# Fitting a nanobody to 4-hydroxy-2-oxoglutarate aldolase

How does a protein grip a surface where charges, hydroxyl groups and oily side chains lie close together? Burying the oily parts is favorable, but each polar group that loses its water needs a new partner. That was the problem posed by a loop-rich site on our target, 4-hydroxy-2-oxoglutarate aldolase.

The target sequence: MKRQSLAHRPKQQVIDELHQEGVVAVVRANEAETVLDTVSALIAGGLRTIEITLTTPGAIELIQELAGRYSREEILLGAGTVLESDEAEAAITAGAEFLISPSIEIDVINVCRKQGIAAIPGAYTPTEIRTAVKAGADIVKVFPASIGGATYLRDLAGPLPNVPLLPSGSVSFETVGDFFSAGAFAVAVGSLLVDKKLMREGNFDAISERTKQFMTHVASVRRK

The starting nanobody: QVQLVESGGGLVQAGGSLTLSCVASGRIFKGYAMGWFRQAPGKEREFVAAILWISGYTNYADSVKGRFTISRDDAKNTVYLQMNSLKPEETAVYYCAAFDLDDFDTSPDGVDYWGQGTQVTVSS

Co-folded model of the target and the binder:
Amino acid sequence: MKRQSLAHRPKQQVIDELHQEGVVAVVRANEAETVLDTVSALIAGGLRTIEITLTTPGAIELIQELAGRYSREEILLGAGTVLESDEAEAAITAGAEFLISPSIEIDVINVCRKQGIAAIPGAYTPTEIRTAVKAGADIVKVFPASIGGATYLRDLAGPLPNVPLLPSGSVSFETVGDFFSAGAFAVAVGSLLVDKKLMREGNFDAISERTKQFMTHVASVRRK
Amino acid sequence: QVQLVESGGGLVQAGGSLTLSCVASGRIFKGYAMGWFRQAPGKEREFVAAILWISGYTNYADSVKGRFTISRDDAKNTVYLQMNSLKPEETAVYYCAAFDLDDFDTSPDGVDYWGQGTQVTVSS
């Protein structure tokens, strides 16, 4: 008999820790070699909520490796761009504690619900967000957040006041404060921190330093 | 493995129009944004336009707004770039790209997959 994720945290704890940290690093890479060093640099910079996109070569193996290298206290590990139920199951077995999709994927949400894993589908409009919530989403990724910015996020909060929203897109040093002021549950950042040029150059110290600066800034704007 | 194949480039007079096509294949088409970059002789690749499959969101470089239109036909896995009122400075190799628009505003460094490019030449 397979025991349900003896290594993973209760779903509500994952959701609470995601909110507490407030930032998800989206690690999308063209080659697997630099991913582990990149994650190490992010963690050294003070950001431990890590999404490995399944479009990254060897993503499932990378998730499994990261789950073996870091304790649950050191990393909060998830998978992104999860589109199919078998991908969802593989990512969870590898050690992912939250799954992010670019769209509403009912089969993925159902796998998450059955296994006690946080489900974070992507949506944009109130109808889509409400559809995601009815399907069992724990948090809704608002994508692309760059179209309407923080003003749009605030407008969503009126009719949808109890939906945890995760804006993704054009989140920067300059915009992140506005997103949190608009009520963002957390934000997703990719190339701001996971800089493909720095990765190719092997300049992981620069990734770590930028991460430290960003997380300090986020803490500042959230305290307000 | 993702493959992107451009077509529709060619020679056109200034003020003219041209439509580029990019056929995408592979798993990541469902999870990616599609777009166009261009590279003029002696310059870096620059962003032109992108479209997301979820919301129909489009984003354009300021230099092409109002003249270029990006669109998508999901049944054919094809992205189109309609280029109107073309100017000689828009002579370039145009590249189809697959990328995460949210992580990548105007830099080619965030592009995950490139097509091989198609030449557009705008004569004065």

A model's assessment of the interface supplied the effect of each edit, so structures and outcomes alike were computed, not measured. Each candidate was made from, and compared with, the best design so far, which we will call the reference. Numbering is sequential along each chain and follows no antibody scheme.

## 1. Arg27 to Asn, Tyr57 to Ser, Asp100 to Val

We began with an edit in each binding loop: Arg27 to Asn in CDR1, Tyr57 to Ser in CDR2 and Asp100 to Val in CDR3. The predicted effect was negative. Neither this candidate nor the starting nanobody could be placed reliably on the target, so contacts offered no explanation. The start remained the reference.

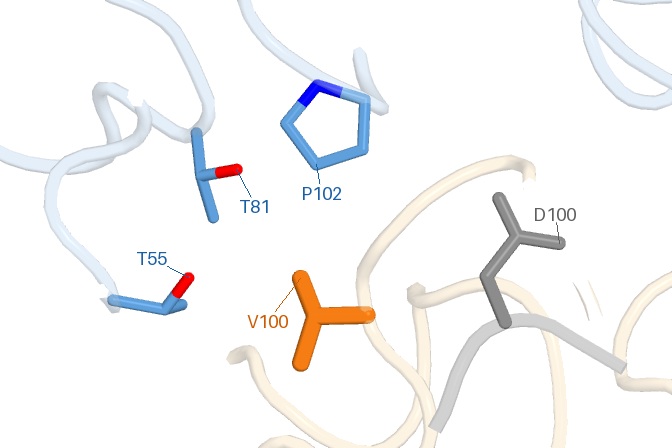
Asp100 to Val near target Thr55, Thr81 and Pro102, with the old binder laid onto the new pose (old side chain gray, new orange, target blue). Dashes in these pictures mark polar contacts in a single prediction; the text goes by what most predictions agree on, which may be fewer bonds.

## 2. Tyr57 to Phe, Phe104 to Asp

Tyr57 to Phe in CDR2, together with Phe104 to Asp in CDR3, gave a predicted gain, and we now had a credible pose. Binder Phe57 lay against target Tyr124, Pro144 and Ile147, a largely nonpolar patch suited to an aromatic ring. Binder Asp104 found hydroxyl groups, hydrogen-bonding to target Ser146 and touching Ser170. Either edit could have been responsible, and both entered the reference.

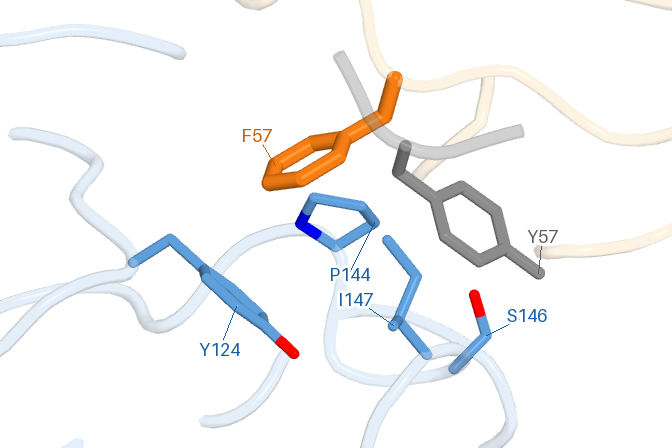
Tyr57 to Phe beside target Tyr124, Pro144, Ser146 and Ile147.

## 3. Asp112 to Gln

Changing Asp112 to Gln in CDR3 left predicted affinity about the same. The aspartate had formed salt bridges with target Arg28 and Lys196 and a backbone hydrogen bond to Asn30. Glutamine instead bonded to the backbone of target Thr55, while binder Asp109 took over the bond to Asn30. These contacts may have offset the losses, which included backbone bonds from binder Asp102 and Gly110. The reference kept Asp112.

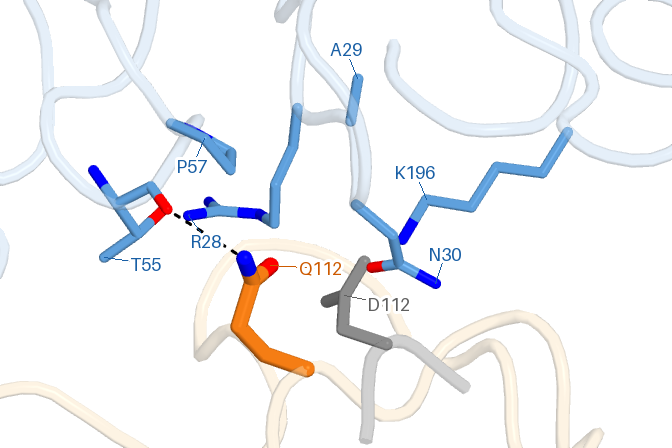
Asp112 to Gln among target Arg28, Asn30, Thr55 and Lys196.

## 4. Leu101 to His

Leu101 to His, also in CDR3, made no clear predicted difference. Histidine preserved leucine's contact with target Phe143 and added Pro102, suggesting that a ring could fill this space too. Elsewhere, binder Trp53 reached target Leu83, while binder Asp102 lost its backbone bond to target Gly169. The edit was not retained.

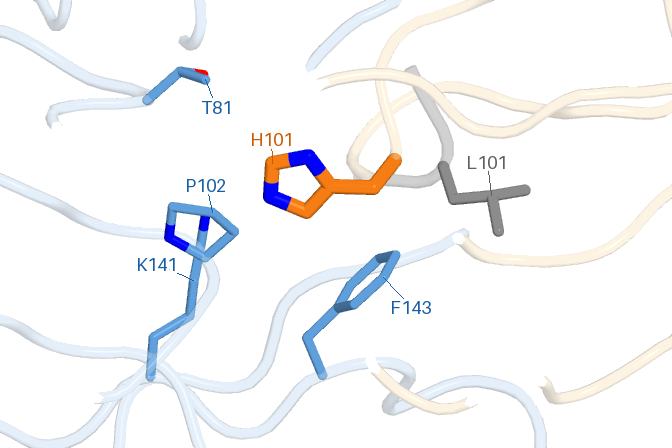
Leu101 to His near target Thr81, Pro102, Lys141 and Phe143.

## 5. Phe57 to Asn

With Phe57 to Asn in CDR2, predicted affinity was lower. The ring had covered target Tyr124, Pro144 and Ile147, and without it the pose became uncertain. A small polar amide was probably a poor substitute on that nonpolar patch. Because this edit came alone, it was direct evidence that the position mattered, and Phe57 stayed.

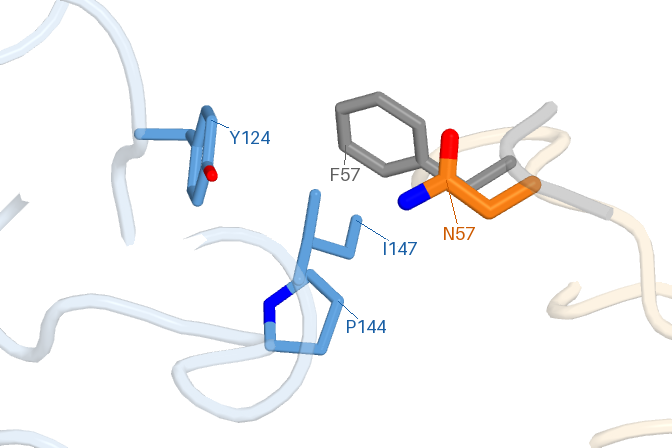
Phe57 to Asn beside target Tyr124, Pro144 and Ile147.

## 6. Tyr32 to Asp, Asp102 to Ala, Asp112 to Glu

Combining Tyr32 to Asp in CDR1 with Asp102 to Ala and Asp112 to Glu in CDR3 produced a predicted loss. Consider what binder Asp102 had supplied: a salt bridge to target Lys141, hydrogen bonds with Ser168 and the Gly169 backbone, and contact with Phe143. Alanine had no carboxylate to offer. But binder Tyr32 had also rested on target Thr55, and no dependable pose remained, so the blame could not be assigned. All three edits were dropped.

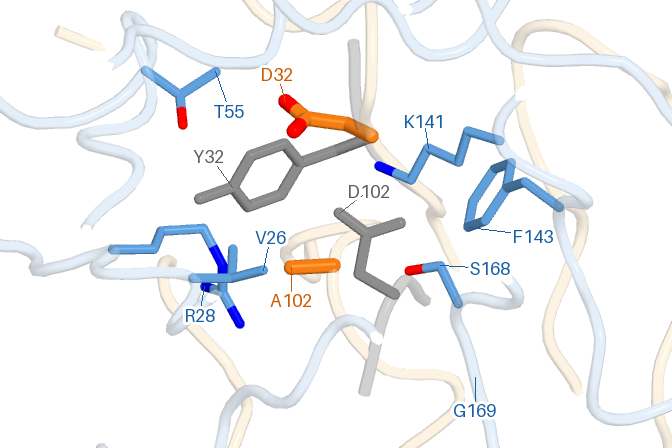
Asp102 to Ala and Tyr32 to Asp, with the variant laid onto the earlier pose, near target Thr55, Lys141, Phe143, Ser168 and Gly169.

## 7. Ile28 to Thr, Asp105 to Gly

For Ile28 to Thr in CDR1 and Asp105 to Gly in CDR3, the predicted effect was neutral. Binder position 28 had no lasting contact in either form, and Asp105 had only grazed target Ser191, so there was presumably little to lose. Neighboring contacts shifted, but the reference stood.

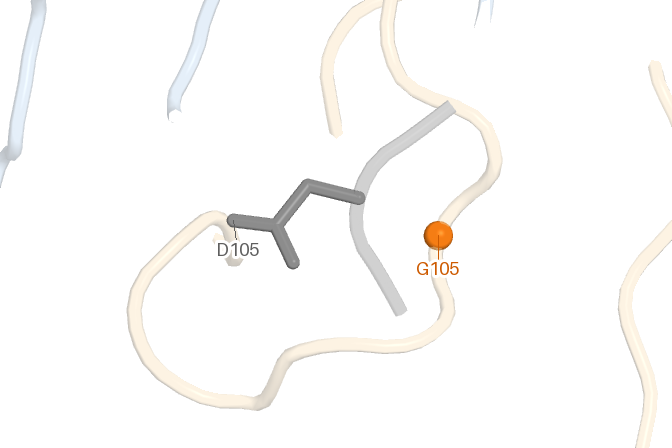
Asp105 to Gly, with the old binder laid onto the new pose and no target residue close enough to draw.

## 8. Leu52 to Gly, Asp100 to Ser

Leu52 to Gly in CDR2 and Asp100 to Ser in CDR3 were together expected to reduce affinity. The leucine had nestled against target Phe143 and Pro144, and the aspartate had paired its charge with target Arg28. Removing either the nonpolar bulk or the charge might explain why the nanobody no longer had a convincing placement. Neither edit went forward.

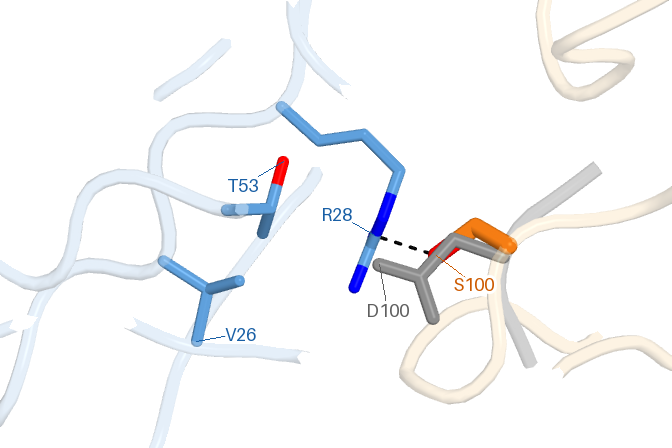
Asp100 to Ser near target Val26, Arg28 and Thr53.

## 9. Gly110 to Gln

Gly110 to Gln in CDR3 brought a large predicted gain. Glycine had offered only a backbone hydrogen bond to target Lys196. Glutamine kept it, leaned against target Ser191, and added hydrogen bonds to Asp195 and the Lys196 backbone. Its long amide side chain apparently reached polar partners that glycine could not. This candidate became the reference.

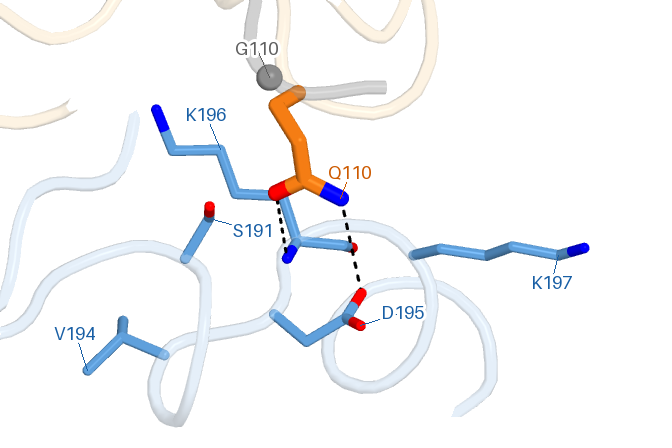
Gly110 to Gln beside target Ser191, Asp195 and Lys196.

## 10. Ile54 to Val, Ser55 to Gly, Leu101 to Pro

After Ile54 to Val and Ser55 to Gly in CDR2, plus Leu101 to Pro in CDR3, predicted affinity was higher. Binder position 54 moved from target Pro102 and Ser103 to Phe143, and position 55 gave up a faint touch on target Pro144. Binder Pro101 met target Arg28 and Phe143, whereas the leucine in this reference had met Pro102, a contact that binder Trp53 picked up. Proline may also have stiffened its loop, although no edit was tested alone. All three were carried forward.

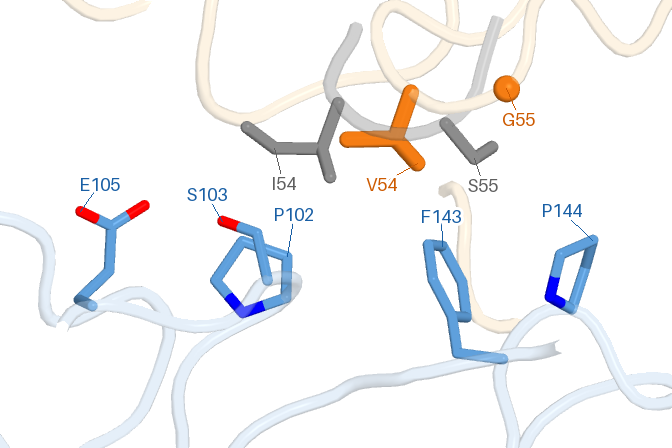
Ile54 to Val and Ser55 to Gly near target Pro102, Ser103, Phe143 and Pro144.

## 11. Phe57 to Ile, Pro101 to Ser

Next came Phe57 to Ile in CDR2 with Pro101 to Ser in CDR3, and the result was a predicted loss. Isoleucine still reached target Pro144 and Ile147 but missed Tyr124, while serine only brushed target Arg28 and Phe143. Thinner packing was a plausible cause. Binder Asp102 also lost its bond to target Gly169, though neutral candidates had tolerated that. The reference was unchanged.

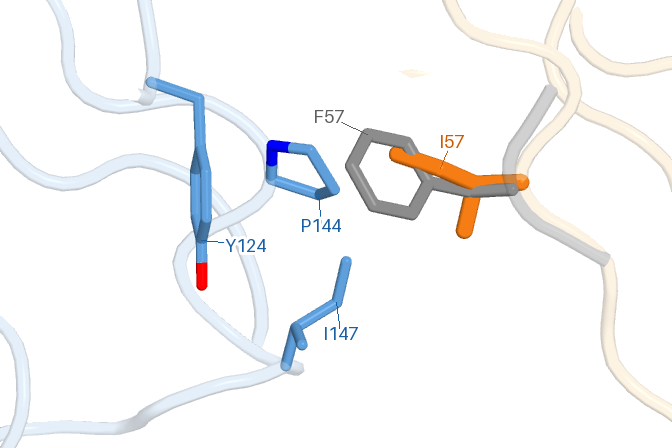
Phe57 to Ile beside target Tyr124, Pro144 and Ile147.

## 12. Lys30 to Arg, Asp105 to Asn

Lys30 to Arg in CDR1 and Asp105 to Asn in CDR3 left predicted affinity essentially level. Lysine had lain against target Leu83, whereas arginine merely skimmed Leu83 and Glu84. Asparagine turned a marginal contact with target Ser191 into a hydrogen bond, but binder Val54 parted from target Phe143. These small shifts may have cancelled, and neither edit was kept.

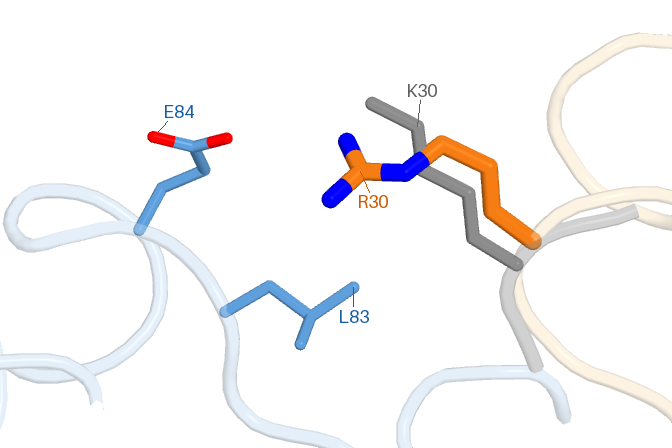
Lys30 to Arg near target Leu83 and Glu84.

## 13. Met34 to Ile, Phe99 to Leu

Met34 to Ile in CDR1 and Phe99 to Leu in CDR3 were jointly expected to enhance affinity. Neither position touched the target consistently, before or after, so their contacts did not explain the result. Binder Asp112 gained packing against target Asn30, perhaps through an indirect adjustment of the loop. Both edits joined the reference.

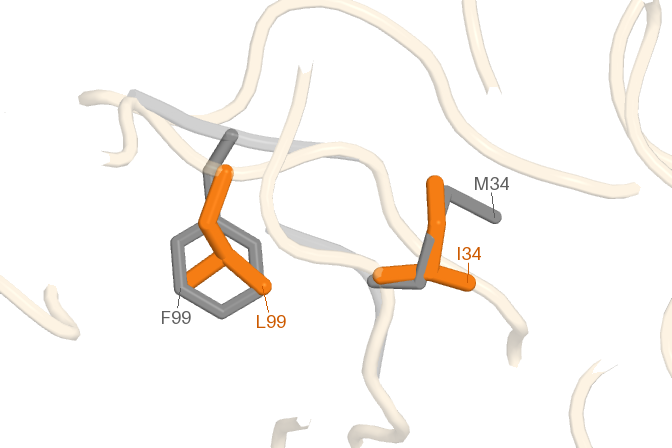
Met34 to Ile and Phe99 to Leu, with no target residue near enough to draw.

## 14. Ser107 to Asp

Ser107 to Asp in CDR3 had no appreciable predicted effect. The added charge, like the serine before it, found no stable partner on the target. Binder Asp103 gained contact with target Gly190, but the edit was not adopted.

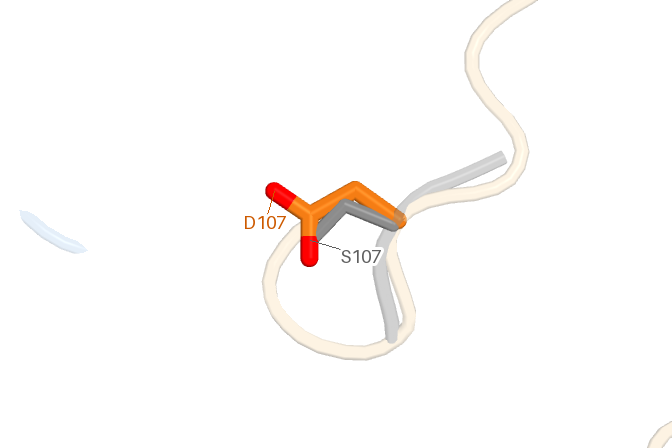
Ser107 to Asp, with no target residue within drawing range.

## What this target wants from a binder

Candidate 13 was the best overall, with a large predicted gain over the start. It carried Ile34, Val54, Gly55, Phe57, Leu99, Pro101, Asp104 and Gln110, and its interface was modelled with confidence.

Its sequence: QVQLVESGGGLVQAGGSLTLSCVASGRIFKGYAIGWFRQAPGKEREFVAAILWVGGFTNYADSVKGRFTISRDDAKNTVYLQMNSLKPEETAVYYCAALDPDDDDTSPDQVDYWGQGTQVTVSS

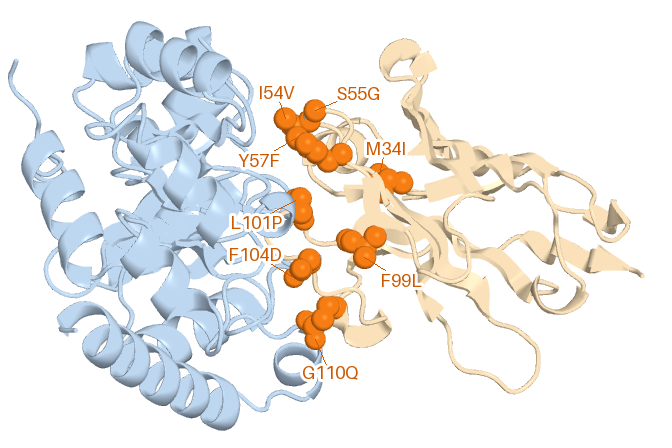
The final complex, with the target pale blue, the binder pale orange and side chains that differ from the start as orange spheres.

First, the predictions favored nonpolar cover for target Pro102, Tyr124, Phe143, Pro144 and Ile147. The binder supplied it with an aromatic ring at position 57, alongside Leu52, Trp53, Val54 and Pro101.

Second, they favored acidic CDR3 side chains with definite partners: binder Asp100 and Asp102 at target Arg28 and Lys141, and binder Asp103 and Asp104 at target Ser191 and Ser170. Third, they favored a long amide at binder position 110, reaching target Asp195 and Lys196. That was the clearest gain from a single edit.

Binder positions 28, 30, 105, 107 and 112 tolerated substitutions without predicted benefit. The predictions argued against a small polar residue at position 57 and, less certainly because the edits came in groups, against stripping bulk from positions 52 and 101 or charge from positions 100 and 102.